# Editing a minibinder against a Pseudonocardia sigma factor

The target is a sigma factor from Pseudonocardia sp.: MTETRDEEFDAYLAAAIRGDRVAVDFILRTTGPLVVRYCRARLGRTERTFASADDVAQEVCMAVLTALSSYRDQGRGFLAFVYGIAAHKVIDAHRAAGRHRSEPVPAV

The starting minibinder is: MTDEESMEAMDMFAEFMRERTGEEVNFDDVEPLVIAAIQDVPQGIDEEELEEELEELDEEDKEILREFHRRVRA

All structures and binding effects here are computed predictions, and experiments might show something different.

## 1. F27E

The binder's loop residue Phe27 only grazes the target's Arg76. With F27E, would the binder be predicted to hold on more firmly? No, less firmly, so the starting design remains the baseline, the one to beat. The variant has no reliable bound pose. Such a faint contact hardly explains the loss, though the ring may help organize the loop.

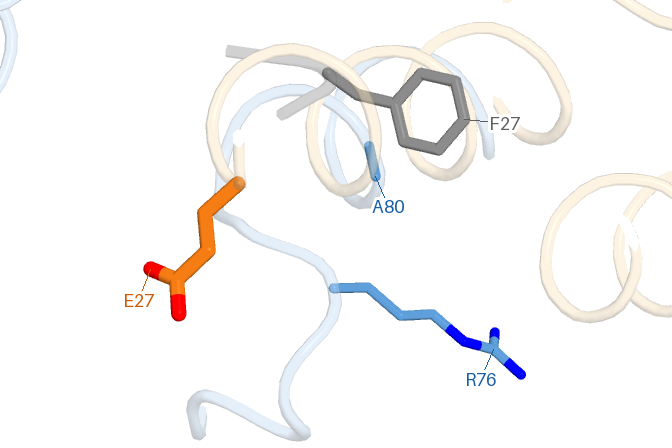
F27E laid onto the baseline pose near target Arg76 and Ala80, with the old side chain gray, the new one orange and target residues blue. The close-ups each come from a single predicted structure, whose polar contacts are dashed; the text follows the consensus of the predictions, so the two can differ.

## 2. I35W

Ile35, in the binder's second helix, rests against target Tyr38 and Tyr83. Does I35W weaken the modelled interaction? Yes, it does, and Ile35 stays. The variant cannot be placed with confidence, which suggests that tryptophan is too bulky for the space beside these two rings.

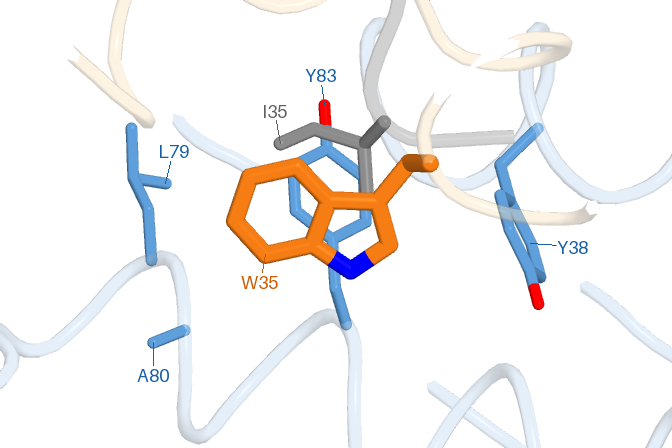
I35W with target Tyr38, Leu79, Ala80 and Tyr83.

## 3. E31D

Glu31, in the binder loop just before the second helix, has no lasting contact with the target. If E31D were the only difference, would predicted binding remain the same? No, it would increase, and the edit joins the baseline. Asp31 forms a salt bridge with target Arg37. The charge is unchanged, so the shorter side chain probably positions it better.

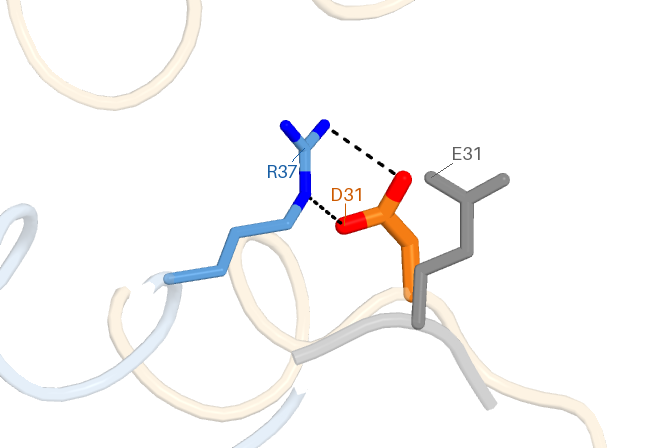
E31D beside target Arg37.

## 4. R73K

Arg73, in the binder's fourth helix, makes no persistent target contact. Would R73K be expected to mature affinity? No, predicted affinity erodes, and the edit is dropped. Lys73 does not engage the target either, so the contacts leave this result unexplained.

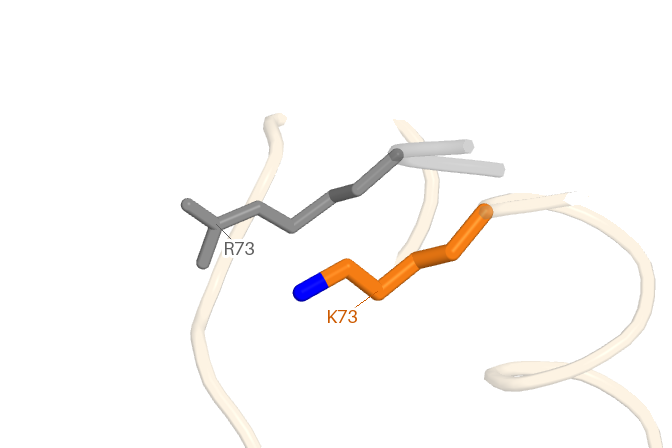
R73K, with no target residue near enough to draw.

## 5. P32H

Pro32 begins the binder's second helix, nestled against target Leu34, Arg37 and Tyr38. Would P32H give a firmer predicted hold? No, a far weaker one, and proline stays. No dependable pose emerges with histidine. Proline's compact, rigid ring may both fit this patch and set the start of the helix.

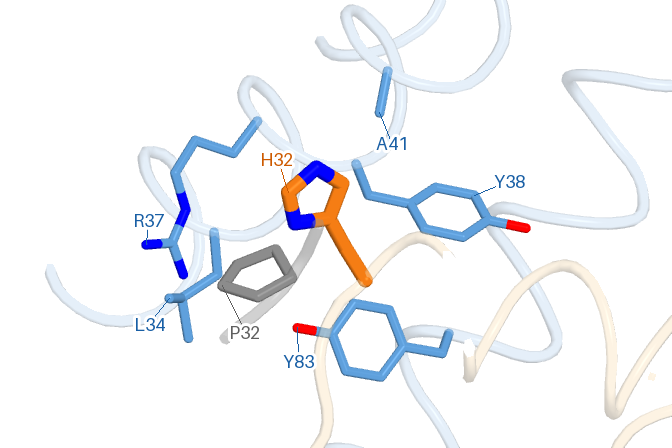
P32H among target Leu34, Arg37, Tyr38, Ala41 and Tyr83.

## 6. D40Y

Asp40, in the binder's second helix, lies against target Arg42 and forms salt bridges with it and Arg101. Does D40Y weaken the computed interaction? Yes, so the baseline keeps Asp40. Tyr40 still touches Arg42 and hydrogen bonds to its backbone, but that apparently cannot make up for two lost charge pairs.

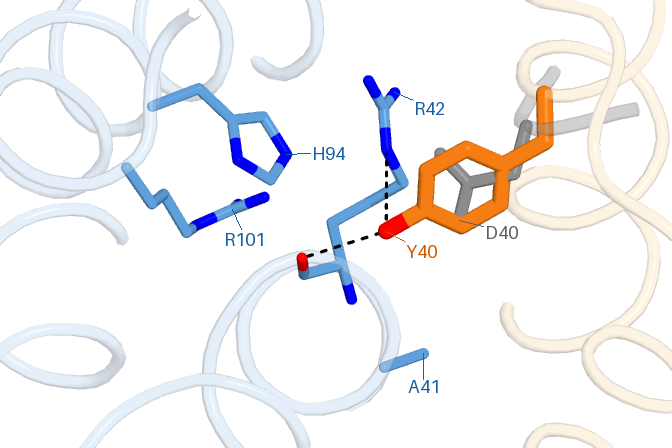
D40Y with target Ala41, Arg42, His94 and Arg101.

## 7. A36S

One turn earlier, the binder's Ala36 sits against target Tyr38 and Arg42. With A36S alone, would predicted binding stay the same? No, it would decrease, and the edit is set aside. Ser36 keeps both contacts and adds a hydrogen bond to Arg42, while binder Met1 gains contact with target Ala87. Stripping water from the hydroxyl may cost more than these additions repay.

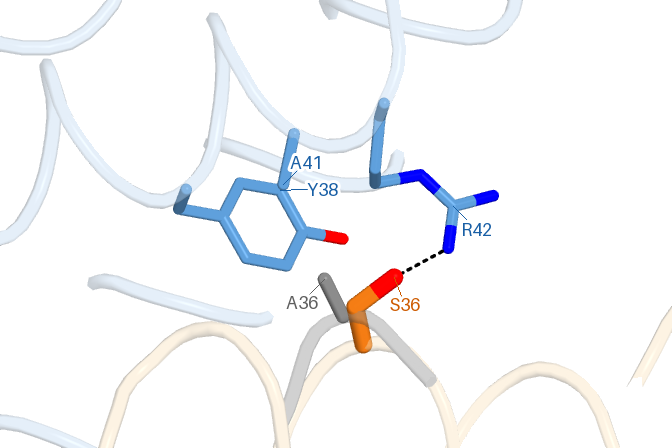
A36S beside target Tyr38, Ala41 and Arg42.

## 8. P32E

The binder's Pro32 still touches target Leu34, Arg37 and Tyr38. Would P32E count as affinity-maturing in the predictions? No, it lowers predicted affinity and is not kept. Glu32 forms a salt bridge with Arg37 and reaches target Tyr83, but gives up Leu34 and Tyr38. Proline's fit seems to be worth more than the new charge pair.

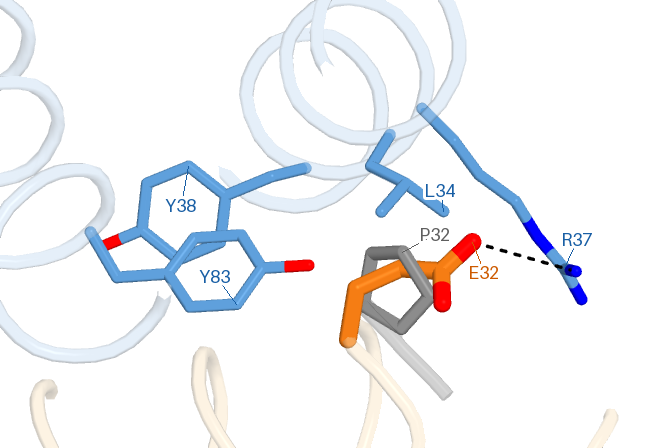
P32E with target Leu34, Arg37, Tyr38 and Tyr83.

## 9. M7W

Met7, in the binder's first helix, leans on target Arg76. With M7W, would the modelled binder hold on more firmly? No, about as firmly as before, so Met7 remains. Trp7 spreads across target Arg76, Ala80 and Phe81, yet touching more residues brings no clear benefit.

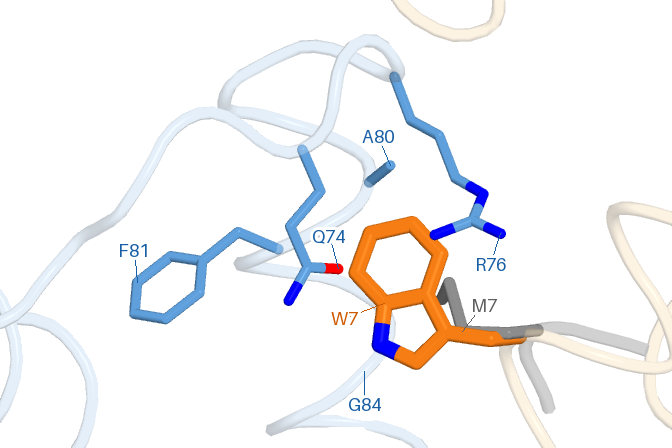
M7W near target Arg76, Ala80 and Phe81.

## 10. A36V

The binder's Ala36 offers just a methyl group to target Tyr38 and Arg42. Does A36V weaken the predicted interaction? No, the interaction tightens, and Val36 is carried forward with Asp31. Valine meets the same two residues, probably filling the space better without serine's polar hydroxyl. Elsewhere, binder Met10 gains contact with target Tyr83, binder Gln39 hydrogen bonds to that tyrosine's backbone, and binder Met1 trades target Ile91 for Ala87.

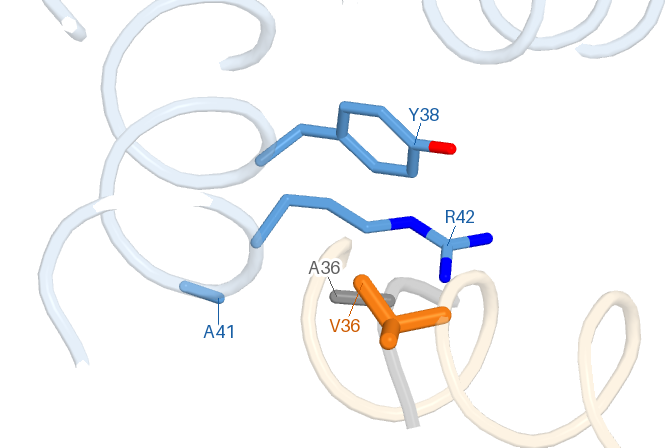
A36V beside target Tyr38, Ala41 and Arg42.

## 11. V36E

The binder's Val36 now occupies the spot by target Tyr38 and Arg42. If V36E were the only change, would computed binding remain the same? No, it would fall sharply, and valine stays. The variant finds no convincing pose. Despite the nearby arginine, this site appears to prefer a nonpolar group, as the serine result also suggests.

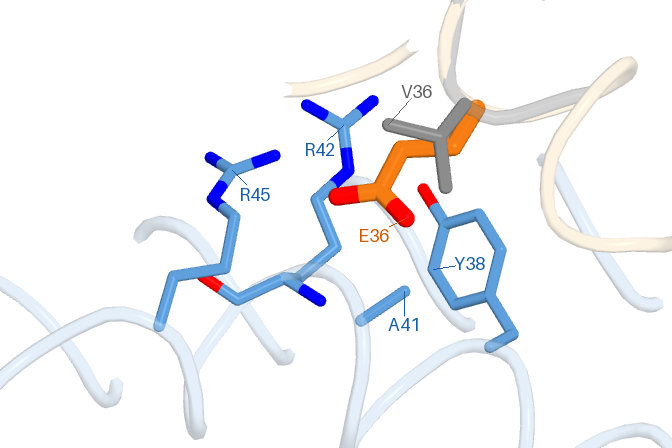
V36E laid onto the baseline pose near target Tyr38, Ala41, Arg42 and Arg45.

## 12. D28L

The binder's loop residue Asp28 touches target Leu79 and hydrogen bonds to its backbone, while lying near the like-charged target Asp6. Would D28L be expected to mature affinity? Yes, predicted affinity rises greatly, and Leu28 enters the baseline.

Leucine settles against target Phe9 and Leu79. Relief from charge repulsion and better hydrophobic packing probably outweigh the lost hydrogen bond. Other contacts appear too: binder Asp3 meets target Gly84, binder Phe27 meets Leu79, and binder Glu4 forms a salt bridge with target Arg76.

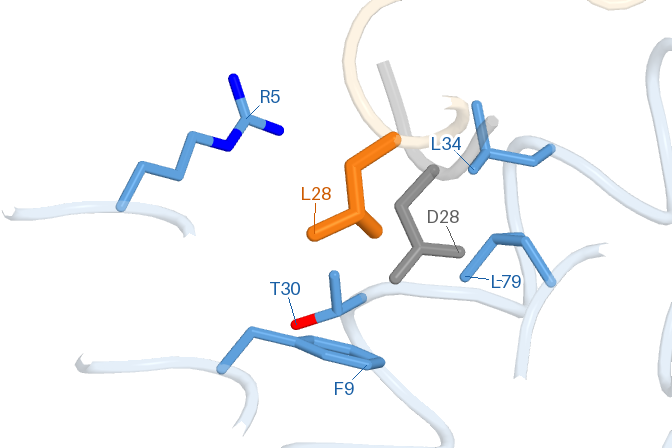
D28L, with the old binder laid onto the new pose, near target Arg5, Phe9, Thr30, Leu34 and Leu79.

## 13. P32E

In this baseline, binder Pro32 retains its contacts with target Leu34, Arg37 and Tyr38. With Leu28 and Val36 present, would P32E give a firmer predicted hold? No, a far weaker one, and the baseline stands. This time the glutamate variant has no trustworthy pose. The intervening edits apparently do nothing to relax the need for proline.

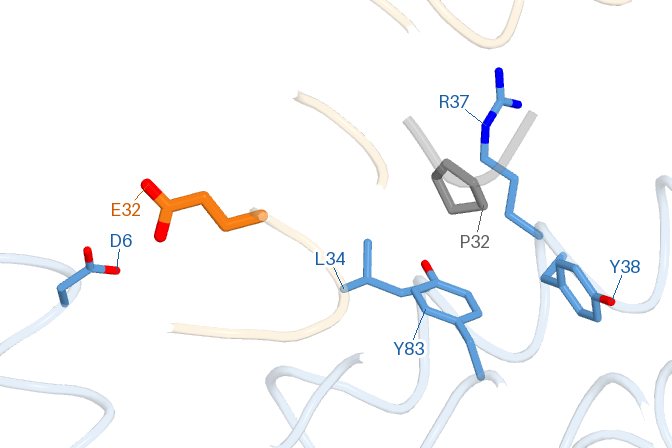
P32E laid onto the baseline pose near target Leu34, Arg37, Tyr38 and Tyr83.

## 14. D29N

Asp29, in the binder's loop, forms a salt bridge with target Arg5. Does D29N weaken the modelled interaction? No, it is essentially unaffected, and the baseline is unchanged. Asn29 loses the bridge and merely brushes target Asp6, suggesting that this charge pair contributes little.

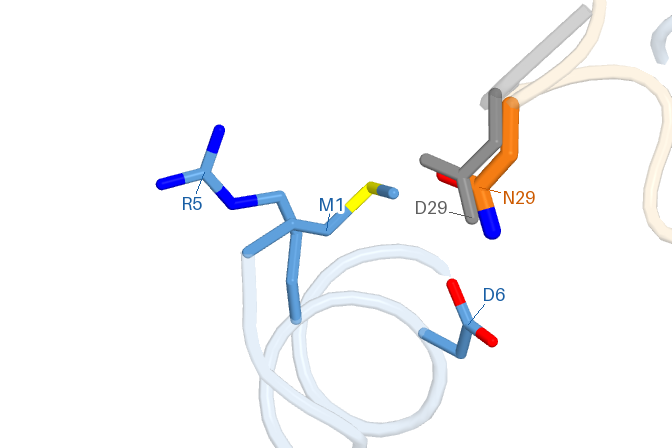
D29N with target Met1, Arg5 and Asp6.

## 15. D29L

The same binder residue, Asp29, is still paired with target Arg5. If D29L were the only difference, would predicted binding remain the same? Yes, roughly, and Asp29 is retained. Leu29 rests on target Thr2 instead. With acidic, neutral polar and hydrophobic residues faring alike, this position looks tolerant.

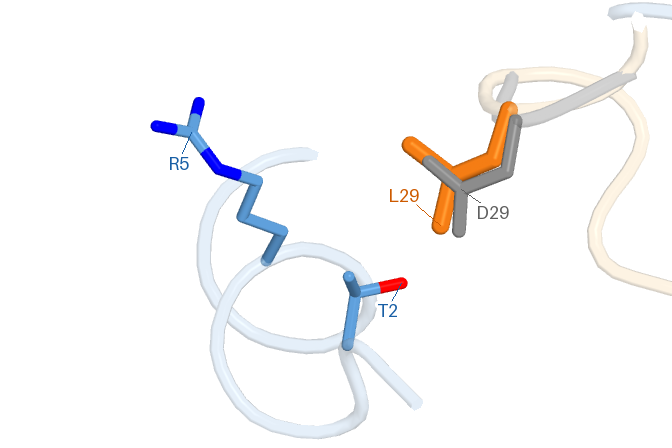
D29L beside target Thr2 and Arg5.

## 16. E8D

Glu8, in the binder's first helix, makes only glancing contact with target Arg76. Would E8D be predicted to mature affinity? No, computed affinity stays about flat, and Glu8 remains. Asp8 does form a salt bridge with Arg76, but binder Glu4 and Asp11 already pair with that arginine in the baseline, so another partner may be redundant.

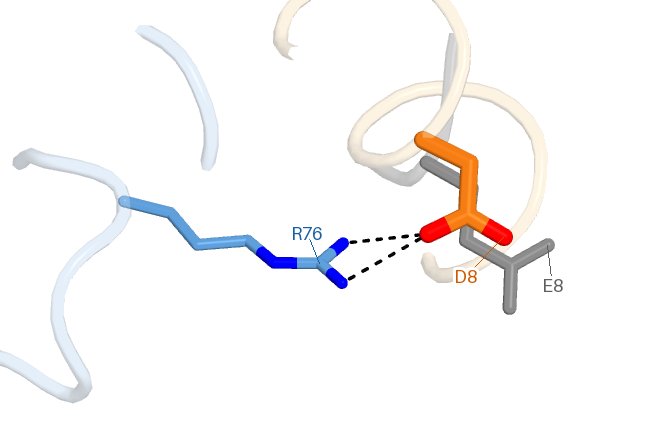
E8D beside target Arg76.

## 17. E4N

A turn earlier in that helix, binder Glu4 has its own salt bridge to target Arg76. Does E4N weaken the predicted interaction? No, it hardly changes, and the baseline keeps Glu4. Asn4 hydrogen bonds to the same arginine, which may be enough with other acidic residues close by.

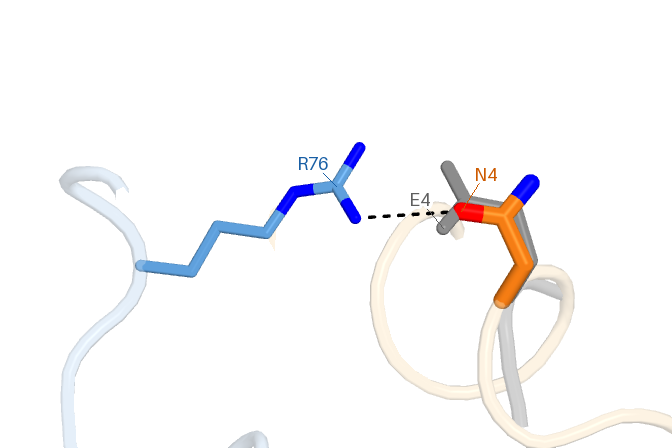
E4N beside target Arg76.

## 18. L28Q

The binder's loop residue Leu28 lies against target Phe9 and Leu79. With L28Q alone, would modelled binding remain the same? No, it would decrease, so leucine stays. Gln28 touches both residues, but the salt bridge from binder Glu4 to target Arg76 disappears. A polar amide probably suits this oily patch less well, implying that leucine offers more than the absence of aspartate's charge.

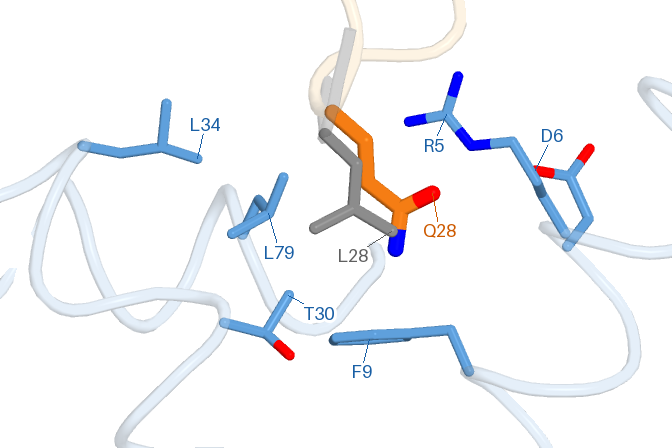
L28Q among target Arg5, Asp6, Phe9, Thr30, Leu34 and Leu79.

## What the predictions favor

The best design of the series carries D28L, E31D and A36V, and is predicted to bind far better than the start: MTDEESMEAMDMFAEFMRERTGEEVNFLDVDPLVIVAIQDVPQGIDEEELEEELEELDEEDKEILREFHRRVRA

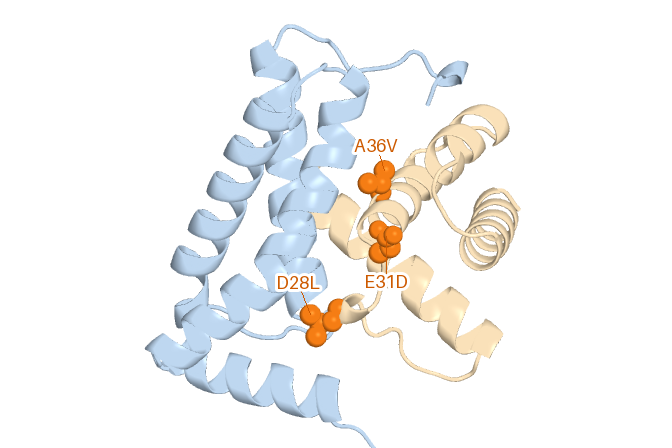
The whole final complex, with the target pale blue, the binder pale orange and the side chains changed by D28L, E31D and A36V as orange spheres.

The predictions favor a well-fitted nonpolar center, supplied by the binder's second helix and the loop before it. Leu28 covers target Phe9 and Leu79, and Pro32 fits against target Leu34, Arg37 and Tyr38. Ile35 and Val36 share target Tyr38, reaching Tyr83 and Arg42 respectively. Size matters alongside chemistry: valine does better than alanine at 36, but tryptophan does worse than isoleucine at 35.

Around that center, they favor short acidic side chains facing arginines, with binder Asp31 at target Arg37 and binder Asp40 at target Arg42. The binder's first helix adds packing and salt bridges around target Arg76 and Ala80, although the edits tried at binder positions 4, 7 and 8, like those at loop position 29, make little difference.

They disfavor polar or charged residues at binder positions 28 and 36, histidine or glutamate in place of Pro32, and, for less clear reasons, F27E and R73K. A new hydrogen bond or salt bridge is not enough on its own: against this target, predicted binding suffers when one comes at the expense of a snug nonpolar contact.